# Shaping a minibinder for a winged helix-turn-helix regulator

A methionine sits at the centre of this binding site, on a helix it shares with tyrosines and arginines, beside a second helix and a charged loop. The target is a winged helix-turn-helix transcriptional regulator from Pseudomonadota, and the binder is a 63-residue miniprotein.

Target sequence: MRKRKIIGCVDEHGELHQGIPVFCRTKIHSPYGENWMQINQHFLEEFAARRDVGLEVYRVFMYLNARLDFHNIIRVPQVEIAKALGMRAPNVSRAVKKLVDLGILIPGPVASAWRLNPQAGWKGKVVDLREAQRQRLEIVK

Starting binder: EEEKLSEKERKFLLAAFRFLFANGFKNVSKEELKKFLEFQGKIFKLTDEEVEKFFNIFKPVVQ

Folding the sequences together gives this model.
Amino acid sequence: MRKRKIIGCVDEHGELHQGIPVFCRTKIHSPYGENWMQINQHFLEEFAARRDVGLEVYRVFMYLNARLDFHNIIRVPQVEIAKALGMRAPNVSRAVKKLVDLGILIPGPVASAWRLNPQAGWKGKVVDLREAQRQRLEIVK
Amino acid sequence: EEEKLSEKERKFLLAAFRFLFANGFKNVSKEELKKFLEFQGKIFKLTDEEVEKFFNIFKPVVQ
């Protein structure tokens, strides 16, 4: 079925109701809902086994993924991370820097934001995931 | 300053990660998280103190 043009509305029974030309806003849903994201299981196993990553980095990683926005955007300020986790600001900064150095966090669309590397996980349209992963952004082994 | 993790703790951590990602973080209650960690702690032979440590660590990411 083509999804190119809206010339009417289709009801729950599949019947076309023509007449009023309207801009129908298609509700775009994450396939997993608002609190969910896809995680790469291979990445997660390797990340959990890293000897150069300590508990504070894992805590920050999980908090950031719990707060992941659509399109893999992370807008969480470090002061909020520190408050939420009961961590001192320098330790938060070091944890975030480690995640950046590993390539798990990459530059976001603006200077005040990060993006989760699509090789680690995804929150967005499923059709966009394929294109996001084609960039072959590597996470440090 | 960074806490060293044993191999047993890393495997427990991975199980906790999978639980949280599979259940959607804020869709998990603190009671559900605690029950899961207690169950997994028995499997990984963690002490009650170790399980409580991880509960407090992950409590901020759930409902």

Every structure here is predicted, and every effect comes from a computed assessment of the interface rather than a measurement. Each design is compared with the template, the best binder up to that point. Substitutions are always in the binder.

## 1. Positions 7, 10, 14 and 26

The first design changes E to D at position 7, R to K at 10, L to N at 14 and K to Y at 26. On the target, E7 forms a salt bridge with R51, R10 hydrogen-bonds to Y58 and the backbone of A48, R50 and V53, L14 rests against L44, E45 and A48, and K26 grazes N35.

The modelled interaction gets much weaker, with no reliable placement of the binder. Lysine probably cannot reproduce arginine's fan of hydrogen bonds, and asparagine is polar for a leucine's spot, but the effects cannot be separated.

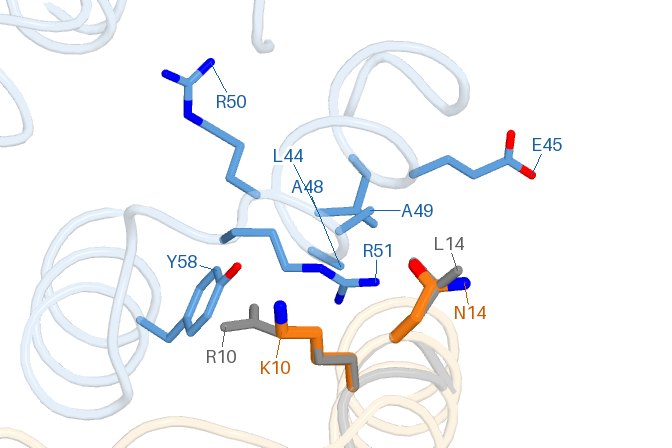
R to K at 10 and L to N at 14 (old side chains gray, new orange) on the template's pose, near target L44, A48, R50 and Y58 (blue). Here and below, any dashes link polar atoms that lie close in one sampled model; only those that persist from model to model count as bonds in the text.

## 2. Position 4

Next comes K to M at position 4, where the lysine has no lasting contact with the target.

This is expected to help, and the design becomes the template. M4 lies against target D52, V53 and G54, while binder E3 gains a backbone hydrogen bond with target L55 and binder E7 loses its salt bridge. A flexible, nonpolar side chain likely settles onto this loop more readily than a charged one.

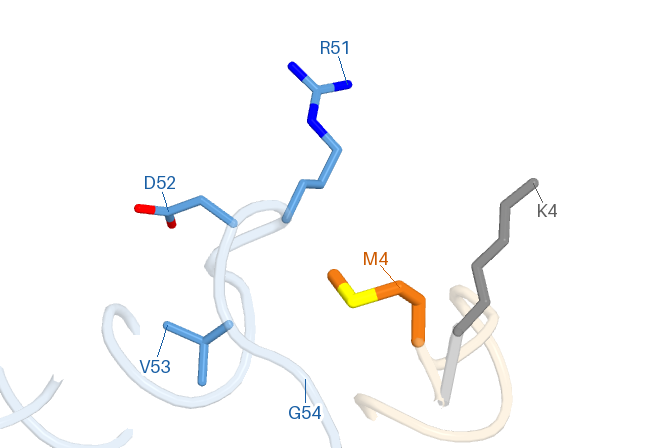
K to M at 4, with the old binder laid onto the new pose, beside target D52, V53 and G54.

## 3. Positions 5, 18, 39 and 44

Here the substitutions are L to F at position 5, R to F at 18, F to L at 39 and F to I at 44. On the target, L5 touches L55 and Y58, R18 bonds with Q41 and E45, and the two phenylalanines meet the stretch from C9 to E12.

Predicted binding falls sharply, and the binder's position becomes uncertain. Phenylalanine cannot form a salt bridge with target E45, which is one possible cause.

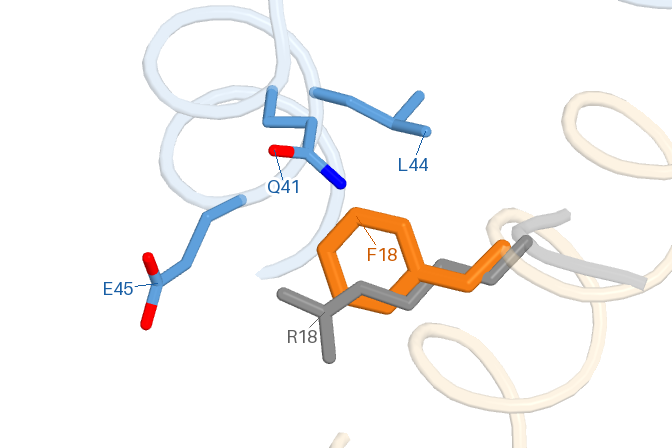
R to F at 18, with target Q41, L44 and E45.

## 4. Position 21

This design changes F to I at position 21. The ring nestles among target M37, I39, L44, F61, M62 and N65.

The swap is expected to hurt badly. I21 reaches only target I39, and binder F17 and L20 lose their contacts with target A48 and M62, respectively. Being hydrophobic seems insufficient here: a short, branched side chain cannot span the pocket.

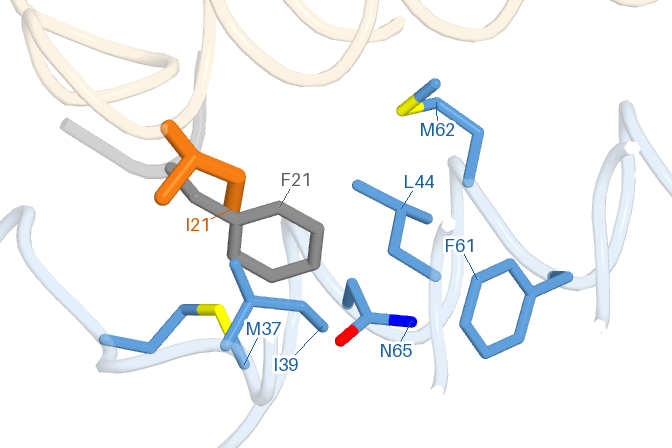
F to I at 21, among target M37, I39, L44, F61, M62 and N65.

## 5. Positions 1, 11, 13 and 26

E to Y at position 1 comes with K to Q at 11, L to T at 13 and K to G at 26. On the target, E1 brushes R94, K11 hydrogen-bonds to the E12 backbone, L13 leans on Y58 and K26 meets N35.

The result is a far weaker modelled interaction with no dependable pose. Threonine may cover target Y58 poorly and suits a helix less well, though any of the substitutions could contribute.

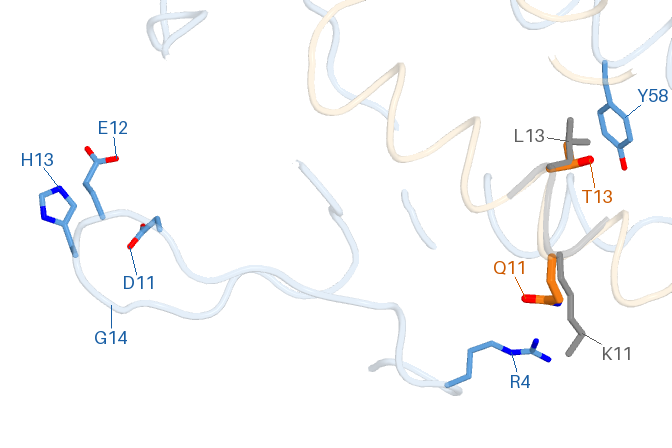
K to Q at 11 and L to T at 13, near target E12 and Y58.

## 6. Positions 3, 11, 44 and 61

This design changes E to R at position 3, K to M at 11, F to Q at 44 and V to I at 61. On the target, E3 pairs backbones with L55, K11 bonds to E12, F44 covers V10 through E12, and V61 touches M62, Y63 and A66.

Together they are expected to hurt considerably. R3 only skims target G54 and L55, M11 and Q44 make no consistent contact, and I61 loses target A66. The damage may be cumulative.

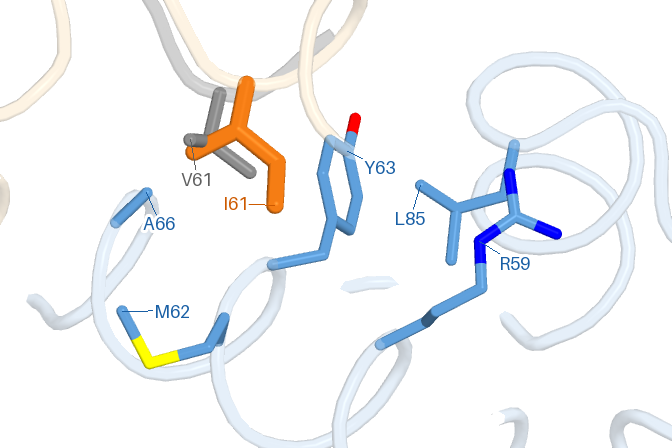
V to I at 61, beside target M62, Y63 and A66.

## 7. Positions 5, 10, 11 and 31

The substitutions are L to Y at position 5, R to I at 10, K to L at 11 and E to Y at 31. L5 touches target L55 and Y58, R10 and K11 hydrogen-bond to the target backbone, and E31 has no regular partner.

The modelled interaction weakens greatly, leaving the docking unresolved. Neither isoleucine nor leucine has a side chain that can hydrogen-bond, a plausible part of the explanation.

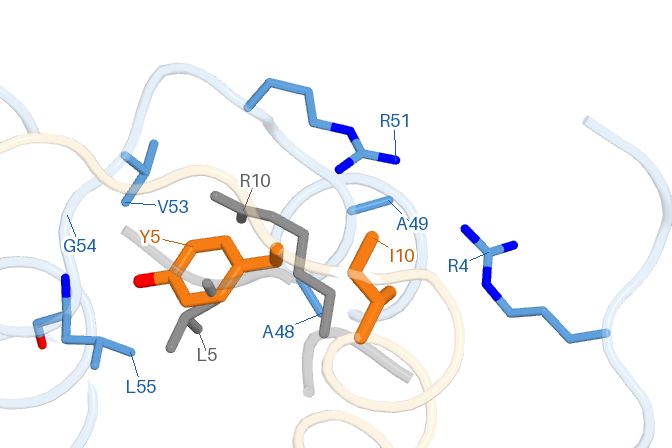
R to I at 10 and L to Y at 5, near target A48, R51, V53 and L55.

## 8. Positions 5, 31, 43 and 57

L to M at position 5 joins E to D at 31, I to F at 43 and I to F at 57. On the target, L5 contacts L55 and Y58, I43 contacts C9 and D11, and I57 contacts L55 and R59. E31 is uninvolved.

A large loss is predicted. M5 and F57 keep their partners, but F43 disengages, and binder R10 loses its hydrogen bonds to target A48, V53 and Y58 while sitting near the similarly charged R51. That indirect disturbance may be the cost.

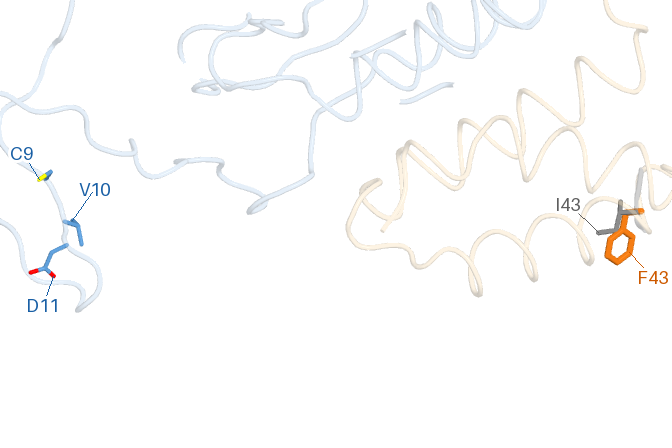
I to F at 43, with target C9, V10 and D11.

## 9. Positions 1, 2, 5 and 26

This design changes E to D at position 1, E to A at 2, L to W at 5 and K to R at 26. On the target, E1 grazes R94, E2 hydrogen-bonds to the G54 backbone, L5 meets L55 and Y58, and K26 touches N35.

The set is expected to hurt a great deal, and no trustworthy pose emerges. Alanine gives up a hydrogen-bonding group and tryptophan may crowd the loop, but neither is tested alone.

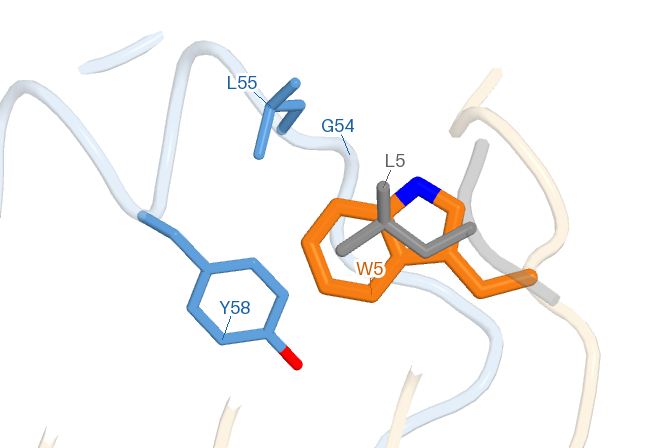
L to W at 5, beside target G54, L55 and Y58.

## 10. Position 23

The only substitution is N to D at position 23, whose asparagine makes no persistent target contact.

The modelled interaction gets much weaker. D23 faintly touches target F23, R25 and W36, and binder R18 loses its hydrogen bond to target Q41. These small changes do not explain so large an effect.

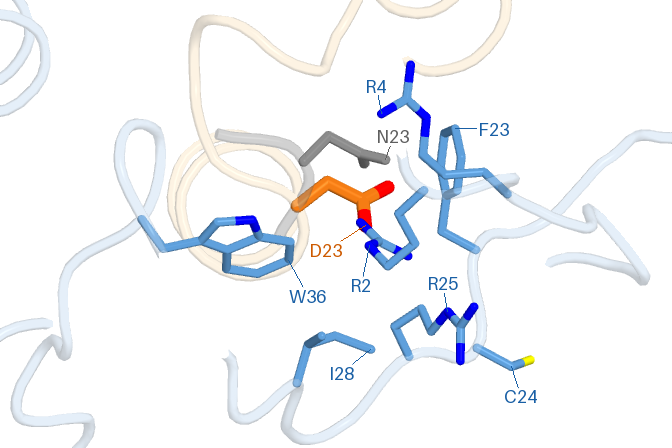
N to D at 23, near target F23, R25 and W36.

## 11. Position 17

Here F becomes K at position 17, where the ring sits among target L44, A48, Y58 and M62.

Predicted binding drops steeply, and the binder cannot be placed with confidence. The likely reason is that lysine brings a charge into a largely nonpolar patch with no acid to balance it.

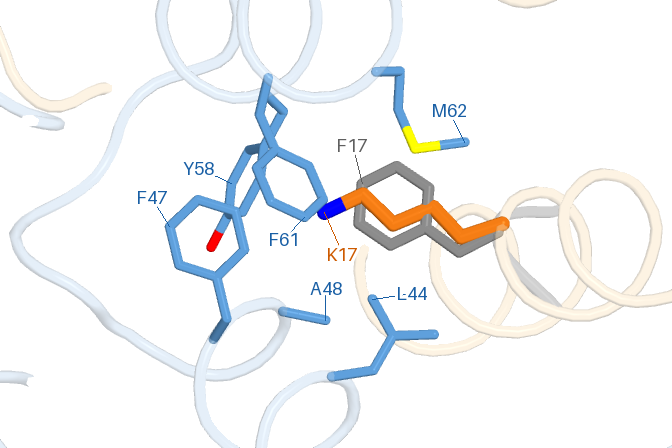
F to K at 17 on the template's pose, among target L44, A48, Y58 and M62.

## 12. Positions 1, 19, 25 and 39

The design combines E to F at position 1, F to M at 19, F to W at 25 and F to V at 39. On the target, E1 brushes R94, F25 covers M62, N65 and A66, and F39 touches C9. F19 has no stable contact.

This is expected to hurt severely, and the pose is unreliable. Tryptophan may be too large at 25, or losing the other rings may unsettle the binder's fold.

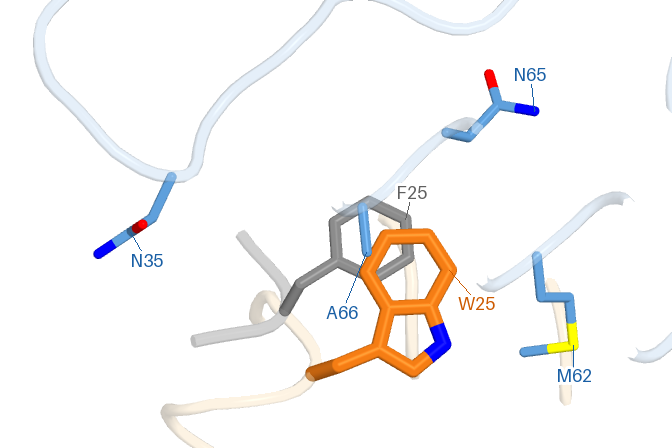
F to W at 25, with target N35, M62, N65 and A66.

## 13. Positions 2, 18, 24 and 62

E to D at position 2 comes with R to K at 18, G to K at 24 and V to I at 62. On the target, E2 bonds to the G54 backbone, R18 bonds with Q41 and E45, and G24 grazes N35. V62 has no lasting partner.

The modelled interaction gets stronger, making this the template. In a shifted pose, D2 hydrogen-bonds to the backbone of target L55 and E56, K18 keeps the E45 salt bridge, and K24 meets target Y32 and W36. Binder V61 and Q63 gain backbone hydrogen bonds to target R67. Better anchoring at both ends may be responsible, though no single substitution can take the credit.

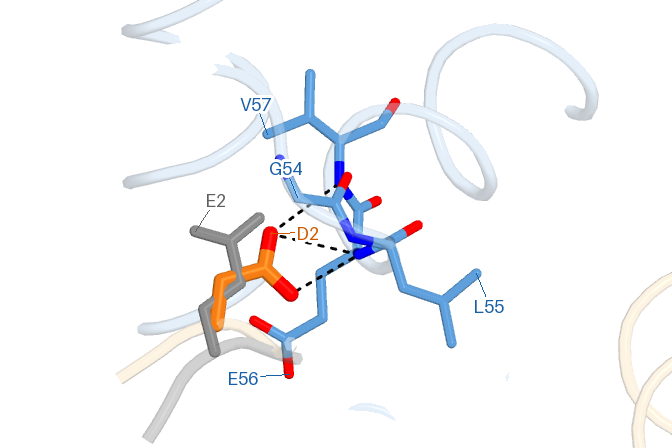
E to D at 2, along target G54, L55, E56 and V57.

## 14. Positions 3, 17, 20 and 53

This design changes E to D at position 3, F to W at 17, L to M at 20 and K to L at 53. On the target, E3 pairs with L55, F17 fills the patch around Y58 and M62, L20 touches M62, and K53 skims L55.

The prediction is a much weaker interaction without a settled pose. Tryptophan could overfill the patch, but the other substitutions cloud that reading.

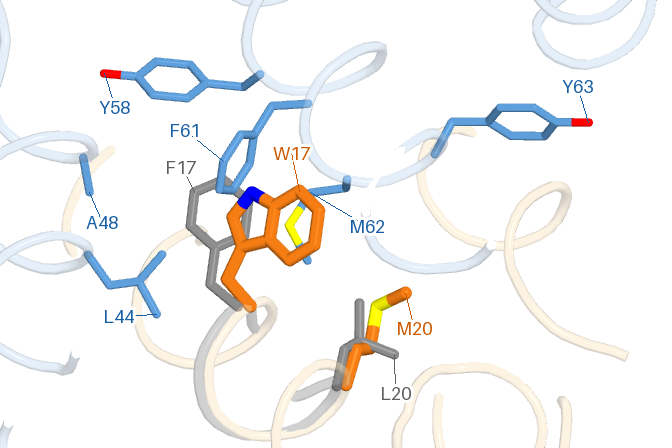
F to W at 17 and L to M at 20 on the template's pose, near target L44, Y58, F61 and M62.

## 15. Positions 17, 24, 32 and 57

The substitutions are F to M at position 17, K to G at 24, E to D at 32 and I to A at 57. On the target, F17 contacts L44, A48, Y58 and M62, K24 contacts Y32 and W36, and I57 contacts L55 and R59. E32 stays clear.

The combination is expected to help and becomes the template, with the original glycine back at 24. M17 keeps the ring's partners, while A57 keeps its own and adds a backbone hydrogen bond to target R59. Slimmer nonpolar side chains may let the helices sit closer, although individual contributions are unknown.

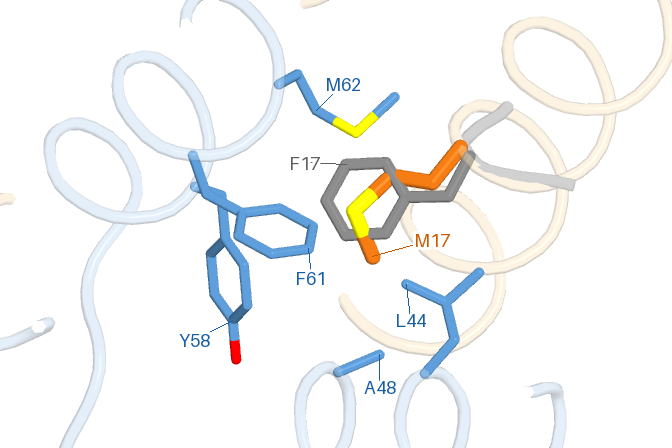
F to M at 17, among target L44, A48, Y58 and M62.

## 16. Position 21

This design changes F to Y at position 21, in the pocket lined by target M37, I39, L44, F61, M62 and N65.

The modelled interaction is essentially unchanged, so the template stays. Y21 gains a hydrogen bond to target N65 but loses contact with F61, and binder R10 loses its bond to target R50. The ring apparently does most of the work, with gains and losses around the hydroxyl cancelling.

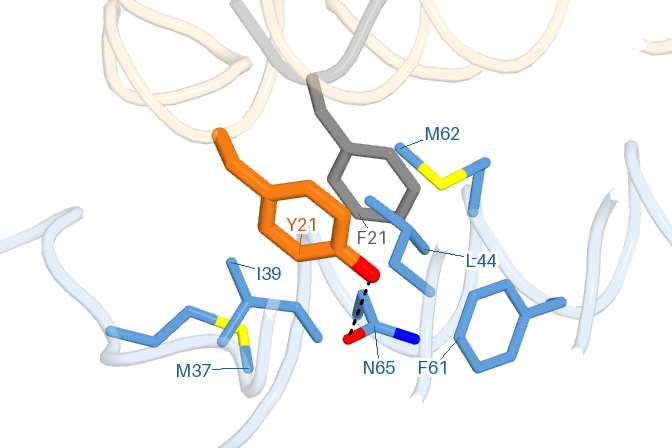
F to Y at 21, with target M37, I39, F61, M62 and N65.

## What this target wants

Design 15 is the best overall, with a confidently modelled interface and far stronger predicted binding than the start. It carries D2, M4, M17, K18, D32, A57 and I62.

Final binder: EDEMLSEKERKFLLAAMKFLFANGFKNVSKEDLKKFLEFQGKIFKLTDEEVEKFFNAFKPVIQ

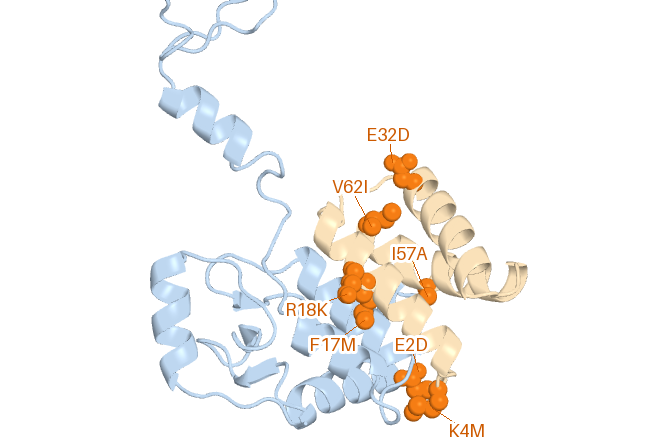
The final complex, with the target pale blue, the binder pale orange and side chains that differ from the start as orange spheres.

The predictions favor a nonpolar core around target L44, Y58 and M62. Binder position 21 needs an aromatic ring, F or Y, while 17 accepts F or M. Binder L13, L14, L20, F25, F58 and V61 complete that surface.

Along the target stretch from A48 to V57, they favor methionine at binder position 4. The best design also uses D2, E3 and R10 to hydrogen-bond with this backbone, and a positive charge at 18 to pair with target E45, though these positions were never changed alone.

The clearest things to avoid are lysine at 17, isoleucine at 21 and aspartate at 23. Replacing R10 or putting an aromatic ring at 5 also looks risky, but that evidence comes only from grouped substitutions.